Client: What is the target, and where does the antibody sit on it?

Consultant: It is a NEAT domain-containing protein from Robinsoniella, possibly just one domain of it. The site combines helix, loop and strand residues, and is rich in methionines and aromatics.

Client: These are my sequences, numbered sequentially along each chain rather than by an antibody scheme.

Target: MNRIAKKLFAAGLAGSMTLSMGLTAFAAEQQGPFDAKLYKTGTTTLSMGDGALLDAVYTETSGGIQVTVNVDEGFKAYGMSGSLTKVYMDTDGDGVINKDVNVVADRDGNDKTDALIFTYTGPVSDTENLKIKGDFTISVLNFMPMNSIGDLVIENHAK

Starting Fv: VH: EVQLVESGGVVVQPGGSLRLSCAASGFTFSDYLMSWVRQAPGKGLEWVSLIIPEEDTTYYADSVKGRFTISRDNSKNSLYLQMSSLRAEDTALYYCASGGKIPGGRYFPGMTVWGKGTTVTVSS VL: DIQMTQSPSSLSASVGDRVTITCQASQVIYDVLNWYQQKPGKAPKLLIYDIDNLYTGVPSRFSGSGSGTDFTFTISSLQPEDIATYYCQQMYSFPFTFGPGTKVDIK

Co-folded model of the target and the binder:
């Protein structure tokens, strides 16, 4: 309660934590924001899709964490307007990308991806950044899809 | 089978105008990003301009912006470069180039098909 | 504009030698870097796209690596048909600038 309440008061989130929001009104403690990076799989080379990632937050759940990666709607690929239109993640950390759920989100309804939102049930380290394999599709000018496999790294530890 | 053929390169005086053409065959021209790239005698490659397939959205190198206009006619499988206010530094072999496919059949602006080029000489 | 530089400007090597060419961008371009081969009197040919992906039909002796601003093109065992000028090109932002080229000859 104390840390969540302090964060919400500091952020001016009156109403969302108003203690009148029924018995289930408490948001789970949110951690972050953290830097989010996208690397070409198995390398330390940032991929072009990294330019779309702003930051990440996550919240603990009973079976894992809910990850939200904030995405820049103004992202450019090849100097042209681009959008992450399909993203599939290794949601349980077993090295196999879950192709059943596209994790892109459009929270303001403008037909442009502004977040990646998924539940991660794989291992989380106390000492290492969170690294999750994914399959990323960027659509350039709404007609030219570009795919790659990459590593999403959430820098959740102090550098 | 896939082919790009440039034409229209001639000797022209400084301040003159010239229109280059590029005829495409052996692929669905209307699906591809198209570019002009030039190479001055004994020099390296210089990207000049790009046009997208579905919209008349165009991009130019700073050295030609305001003087050159790229266009395309998808019904004729043709790419054009209208050049005006020509300068000696515009002397080059002009290549027509198309974007290509990567694994999975997706298109990208990387230049995978090139013509043989057409020579523009700006000289008094 | 993003400037691209290449080193060396030219080189000579023996058949079978490992050849390395470097390319440097004036700012971060992520992985959006292509390599082209231009044989004398011919149009350029795409060899490698996005740092390290071989284009269709390109022999496996060609490879690329690098990150951010510093990139390397390698021919693992130089062949006589590899006599050409090699160009890097960034396609991260307009204008899509080329490096000045590296001429490769056989001793």
């Amino acid at each position: 309660m104390n840390r969540i309440a302090k964060k919400l008061f500091a952020a001016g989130l009156a109403g969302s934590m108003t203690l009148s929001m029924g018995l289930t009104a408490f948001a789970a403690e949110q951690q972050g924001p953290f830097d989010a990076k996208l690397y070409k799989t198995g390398t330390t080379t940032l991929s072009m899709g990294d330019g779309a990632l702003l930051d990440a937050v996550y919240t603990e759940t009973s079976g894992g964490i809910q990850v939200t990666v904030n995405v820049d709607e103004g992202f450019k690929a090849y100097g042209m307007s681009g959008s992450l239109t399909k993203v599939y993640m290794d949601t349980d950390g077993d090295g196999v990308i879950n192709k059943d759920v596209n994790v892109v989100a459009d929270r303001d309804g403008n037909d442009k991806t502004d977040a990646l939102i998924f539940t991660y049930t794989g291992p989380v380290s106390d000492t290492e950044n969170l690294k999750i394999k994914g399959d990323f599709t960027i659509s350039v000018l709404n007609f030219m899809p570009m795919n790659s496999i990459g590593d999403l790294v959430i820098e959740n530890h102090a550098k | 089978e896939v082919q790009l053929v440039e034409s229209g390169g001639v000797v022209v005086q400084p301040g003159g105008s010239l229109r280059l053409s590029c005829a495409a065959s052996g692929f669905t021209f209307s699906d591809y990003l198209m570019s002009w790239v030039r190479q001055a005698p004994g020099k390296g490659l210089e990207w000049v301009s790009l046009i997208i397939p579905e919209e008349d959205t165009t991009y130019y190198a700073d050295s030609v912006k305001g003087r050159f206009t790229i266009s395309r006619d998808n019904s004729k499988n043709s790419l054009y470069l209208q050049m005006s206010s020509l300068r000696a530094e515009d002397t080059a072999l002009y290549y027509c180039a198309s974007g290509g496919k990567i694994p999975g059949g997706r298109y990208f602006p990387g230049m995978t098909v090139w013509g043989k080029g057409t020579t523009v000489t700006v000289s008094s | 504009d993003i400037q691209m530089t290449q080193s060396p400007s030219s080189l000579s090597a023996s058949v079978g030698d490992r050849v390395t060419i470097t390319c440097q961008a004036s700012q971060v371009i992520y992985d959006v870097l292509n390599w082209y081969q231009q044989k004398p009197g011919k149009a350029p040919k795409l060899l490698i796209y996005d740092i390290d992906n071989l284009y269709t039909g390109v022999p496996s002796r060609f490879s690329g690596s690098g990150s951010g601003t510093d990139f390397t093109f390698t021919i693992s065992s130089l062949q006589p048909e590899d006599i050409a000028t090699y160009y890097c090109q960034q396609m991260y932002s307009f204008p899509f600038t080329f490096g000045p080229g590296t001429k490769v000859d056989i001793k």

What holds the complex together?

Consultant: All structures and binding effects here are computed predictions, not experimental findings. VL meets target K40, the T45 to D50 stretch and Y78 to M80. VH covers target Y78, M80 and strand residues around M144.

Client: What about V to E at position 32 in VL? The valine rests against target M48 and Y78.

Consultant: That substitution is predicted to be strongly deleterious, and no reliable pose emerges. It probably forces a charge into a nonpolar spot with nothing to balance it.

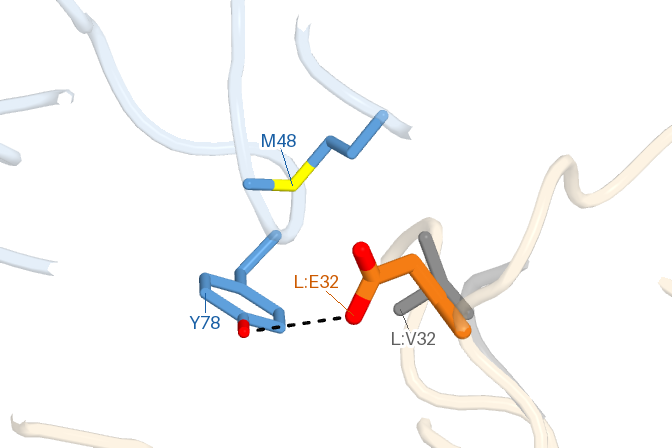
VL V to E at position 32 beside target M48 and Y78, with the old side chain gray, the new one orange and target residues blue. These views use one predicted model apiece and draw its polar contacts as dashes; the discussion ignores those that don't recur across predictions.

Client: Take P to Y at position 53 and Y to A at position 107 in VH, with S to H at position 93 in VL. The proline contacts target F143, the tyrosine M144, and the serine grazes G79.

Consultant: This variant is predicted to be highly deleterious, with no trustworthy placement. Losing the tyrosine ring or the proline's rigidity could matter, but the substitutions cannot be separated.

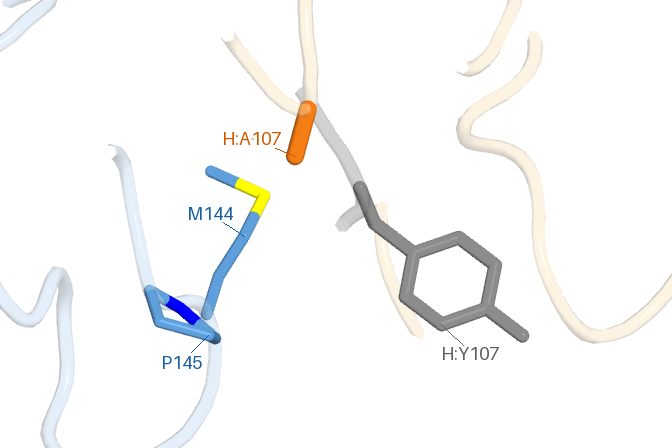
VH Y to A at position 107, with target M144 and P145.

Client: And P to S at position 53 in VH, with D to K at position 31 in VL? The proline meets target F143; the aspartate touches K40 and S47 and hydrogen-bonds to the M48 backbone.

Consultant: Again the change is predicted to be strongly deleterious, and the pose is uncertain. A lysine may be repelled by target K40, though the missing proline could also contribute.

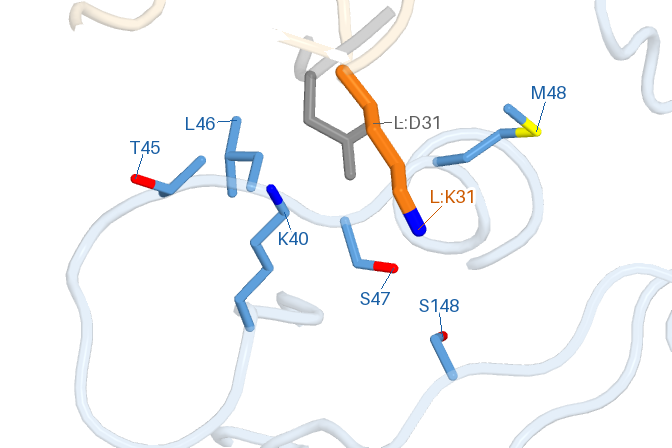
VL D to K at position 31, with target K40, S47, M48 and nearby residues.

Client: What does D to L at position 31 in VL do alone, given those same aspartate contacts?

Consultant: It is predicted to be deleterious. Leucine lies against target M48 but loses the hydrogen bond and the K40 and S47 contacts. VL Y30 also loses its packing on target S47 and M48, and VL D50 its backbone hydrogen bond to K40. The carboxylate seems to anchor its neighbors as well as itself.

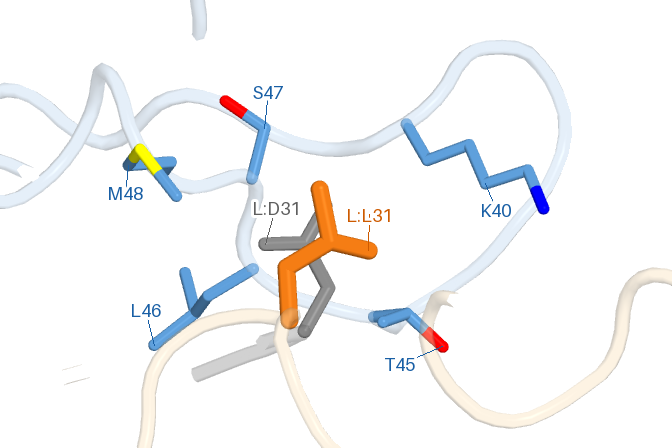
VL D to L at position 31, with target K40 and T45 to M48.

Client: Suppose that aspartate, by target K40, S47 and M48, changes through D to Y at position 31, alongside E to L at position 54 in VH, which has no stable contact.

Consultant: The pair is predicted to be severely deleterious, leaving no dependable pose. A bulky, uncharged ring at VL 31 is the likelier cause, although the VH substitution is not cleared.

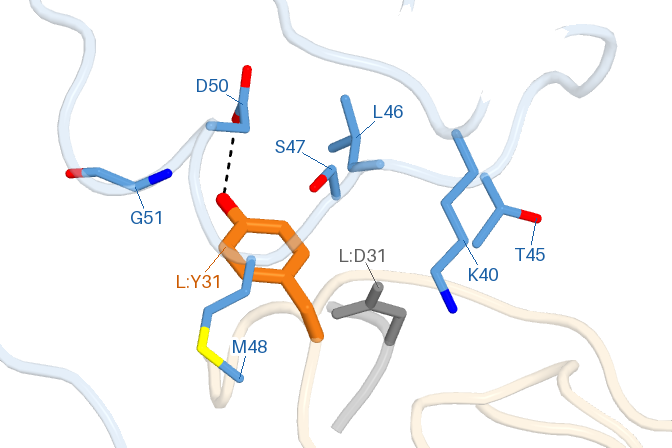
VL D to Y at position 31, with target K40, S47, M48 and their surroundings.

Client: How about Y to S at position 30 in VL? The ring spans target L46, S47, M48 and D50.

Consultant: On its own, this is predicted to be strongly deleterious. Serine only brushes target L46, S47 and M48, so it is probably too small to cover that surface.

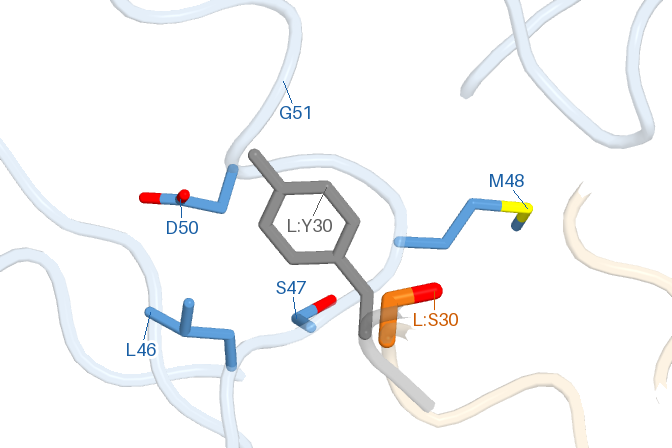
VL Y to S at position 30, with target L46 to M48, D50 and G51.

Client: Consider R to L at position 106 in VH, plus D to E at position 31 and D to Q at position 52 in VL. The arginine touches target N147, D31 engages K40, S47 and M48, and D52 forms a salt bridge with K40.

Consultant: Together they are predicted to be highly deleterious. The leucine contacts target P145 instead, and the glutamate preserves the aspartate's interactions, but the glutamine makes no lasting contact. VL D50 also loses its bond to target K40, and VL S67 its contact with T45. Weaker anchoring around K40 is a plausible cause, though no substitution is isolated.

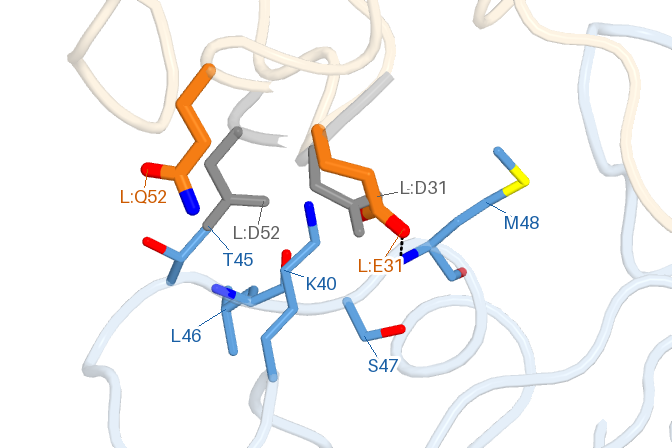
VL D to E at position 31 and D to Q at position 52, with target K40 and T45 to M48.

Client: What about E to T at position 54 in VH, where the glutamate has no steady partner?

Consultant: It is predicted to be neutral. Threonine finds no partner either, suggesting that this side chain contributes little.

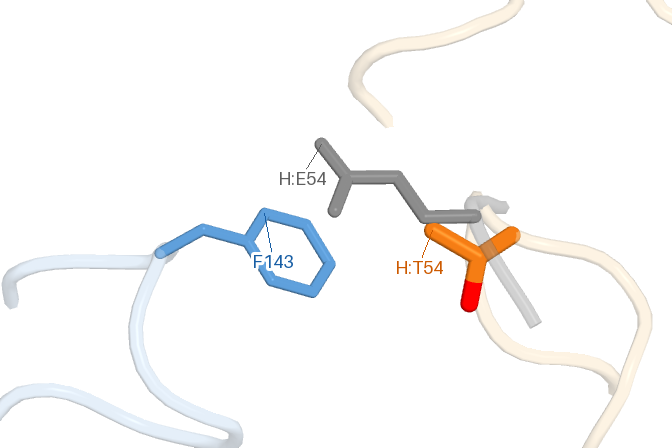
VH E to T at position 54, with target F143.

Client: Next come Y to T at position 59 and F to M at position 108 in VH, with Y to F at position 92 in VL. Y59 lies against target M80, F108 skims M146, and Y92 bonds backbone to backbone with G79.

Consultant: This combination is predicted to be deleterious. VH T59 loses target M80, while VH M108 still only skims M146. VL F92 keeps the backbone bond and adds contact with target M48, and VH R106 gains M146. Those gains apparently fall short, perhaps because M80 loses its cover from VH Y59.

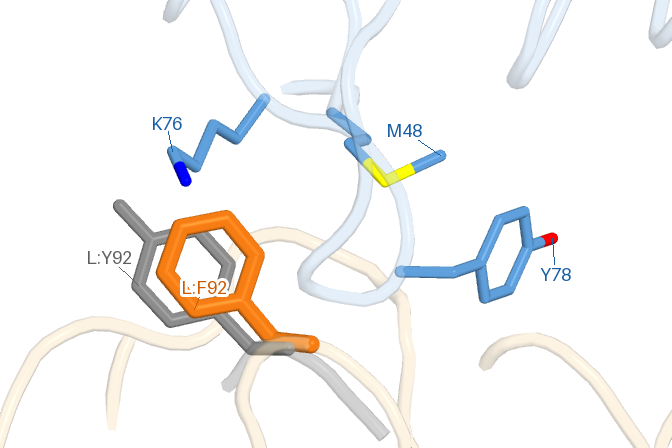
VL Y to F at position 92, with target M48, K76 and Y78.

Client: Back at the VL tyrosine covering target L46, S47, M48 and D50, what about Y to L at position 30?

Consultant: That is predicted to be neutral, so the starting design remains the running best. Leucine retains target L46 and M48, and VH R106 picks up M146. Set beside serine, this suggests that nonpolar bulk matters more here than a ring or hydroxyl.

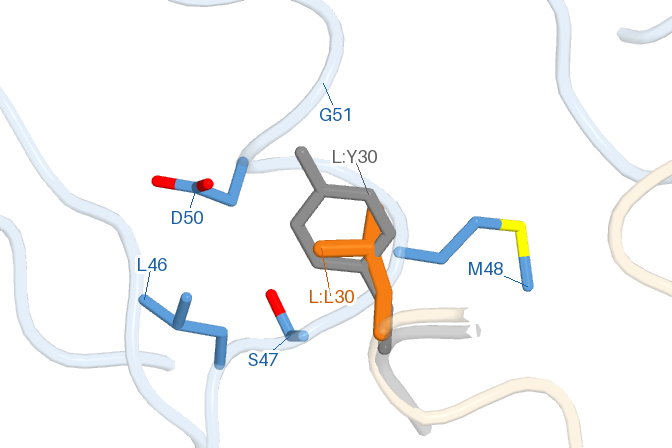
VL Y to L at position 30, with target L46 to M48, D50 and G51.

Client: And D to F at position 50 with M to I at position 91, both in VL? The aspartate has a backbone hydrogen bond with target K40, and the methionine lightly touches Y78.

Consultant: The variant is predicted to be strongly deleterious and yields no convincing pose. Phenylalanine may crowd the region and removes a negative charge near target K40, but the branched isoleucine could also be responsible.

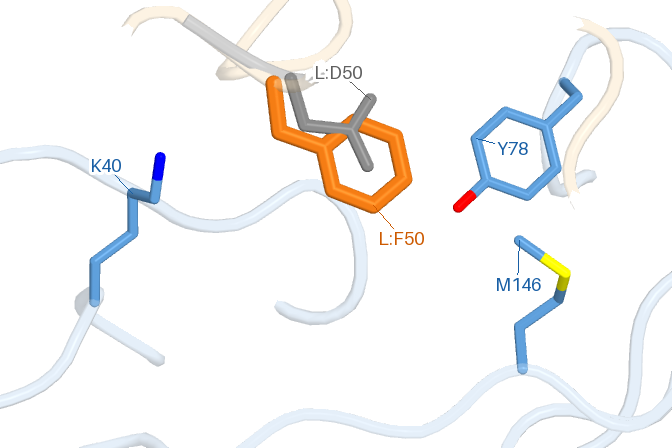
VL D to F at position 50, with target K40, Y78 and M146.

Client: What if VL takes D to N at position 31, M to I at position 91 and F to E at position 96? D31 engages target K40, S47 and M48, M91 grazes Y78, and F96 leans on Y78.

Consultant: These are predicted to be severely deleterious, with no settled pose. Removing the charge near target K40 and adding an acid beside Y78 are both suspects, and the isoleucine may contribute.

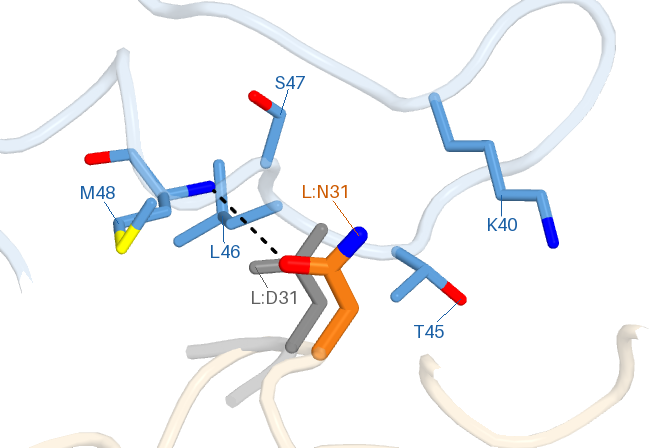
VL D to N at position 31, with target K40 and T45 to M48.

Client: How do F to I at position 108 and P to F at position 109 in VH fare? F108 just reaches target M146, while P109 contacts Y78 and M144.

Consultant: The pair is predicted to be beneficial and becomes the running best. VH I108 has no stable contact, but F109 nestles among target Y78, M80, V140, M144 and M146. VH Y107 gains a backbone-to-backbone hydrogen bond with target P145, and VH R106 contacts M146. The ring probably fills a hydrophobic pocket that proline leaves partly empty, though it is never tried alone.

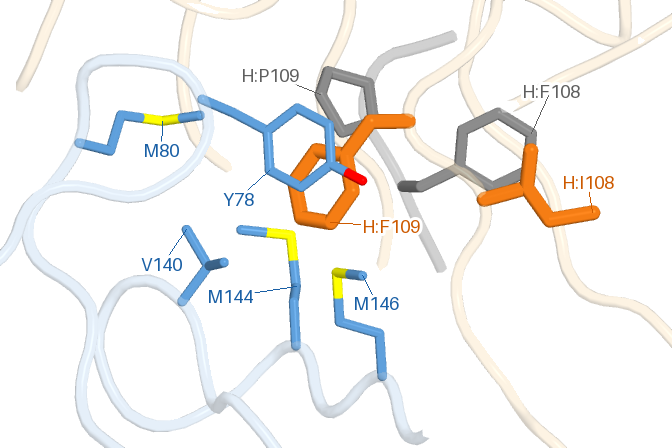
VH P to F at position 109 and F to I at position 108, with target Y78, M80, V140, M144 and M146.

Client: On that design, take E to S at position 54 and K to E at position 101 in VH, with F to R at position 96 in VL. E54 now grazes target F143, K101 has no steady contact, and F96 rests on Y78.

Consultant: This too is predicted to be beneficial, and all three substitutions carry forward. Neither new VH residue engages the target steadily. VL R96 keeps contact with target Y78 and hydrogen-bonds to its backbone, while VL M91 loses its packing there. Arginine can donate a bond that neither phenylalanine nor glutamate can, which may explain the gain, but the VH changes could share the credit.

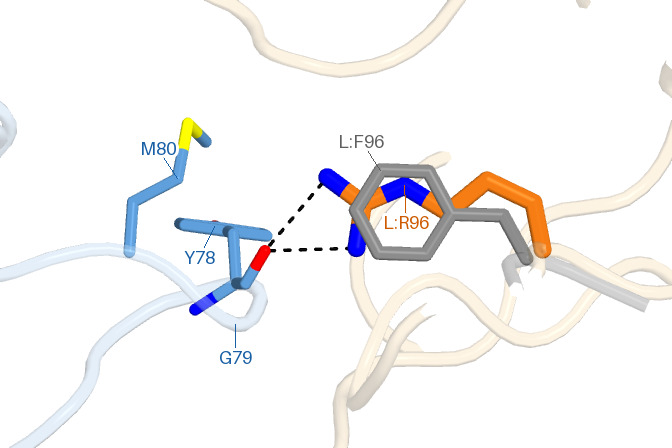
VL F to R at position 96, with target Y78, G79 and M80.

Client: What about R to Y at position 106 in VH? In the running best, the arginine only brushes target P145, M146 and N147.

Consultant: It is predicted to be beneficial, giving a new running best. Tyrosine sits snugly on those same residues, probably because a broad, rigid ring covers the strand better than a flexible chain. VL R96 stops packing against target Y78 but keeps its hydrogen bond.

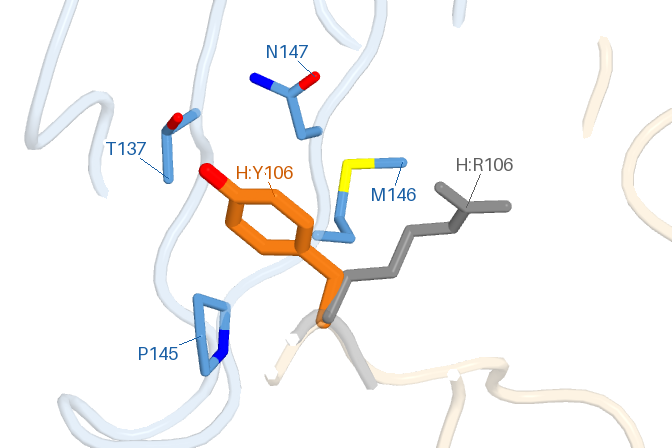
VH R to Y at position 106, with target T137, P145, M146 and N147.

Client: And Y to L at position 92 in VL, whose backbone bonds to that of target G79?

Consultant: The substitution is predicted to be neutral and is not kept. The bond survives, and VL R96 regains its packing on target Y78. A main-chain interaction would explain why the side chain matters little.

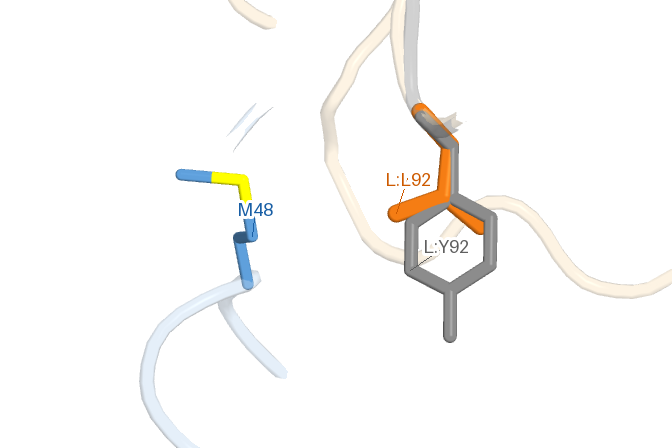
VL Y to L at position 92, with target M48.

Client: Which design is best overall?

Consultant: The one carrying VH S54, E101, Y106, I108 and F109 with VL R96. It is predicted to bind far better than the start, with a confidently modelled interface.

Final Fv: VH: EVQLVESGGVVVQPGGSLRLSCAASGFTFSDYLMSWVRQAPGKGLEWVSLIIPSEDTTYYADSVKGRFTISRDNSKNSLYLQMSSLRAEDTALYYCASGGEIPGGYYIFGMTVWGKGTTVTVSS VL: DIQMTQSPSSLSASVGDRVTITCQASQVIYDVLNWYQQKPGKAPKLLIYDIDNLYTGVPSRFSGSGSGTDFTFTISSLQPEDIATYYCQQMYSFPRTFGPGTKVDIK

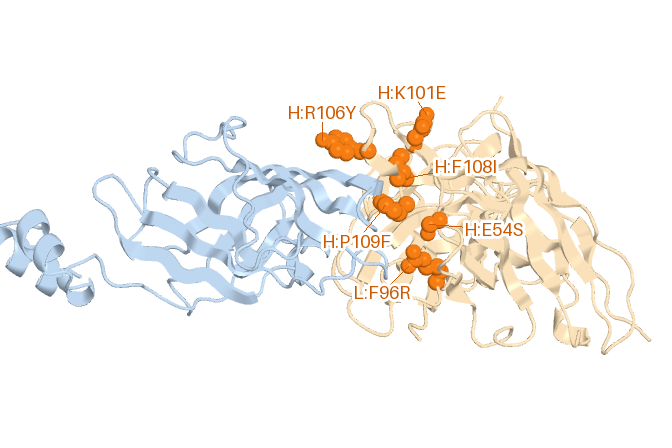
The whole final complex, with the target pale blue, the binder pale orange and side chains that differ from the start as orange spheres.

Client: So what does this target want from a binder?

Consultant: The predictions favor aromatic coverage from VH: F109 in the pocket lined by target Y78, M80, V140, M144 and M146, Y106 along P145 to N147, and Y107 on M144. In VL, they favor aspartates at 31, 50 and 52 around target K40, nonpolar bulk at 30 and valine at 32. Arginine at VL 96 appears to suit the target Y78 backbone, while VH 54 and VL 92 tolerate the single substitutions tried.

They argue against an acid at VL 32, a tiny side chain at VL 30 and a hydrophobic replacement for VL D31. Disturbing VH P53, Y59 or Y107, or VL D50, M91 or D52, also looks risky, though that evidence comes only from combined substitutions.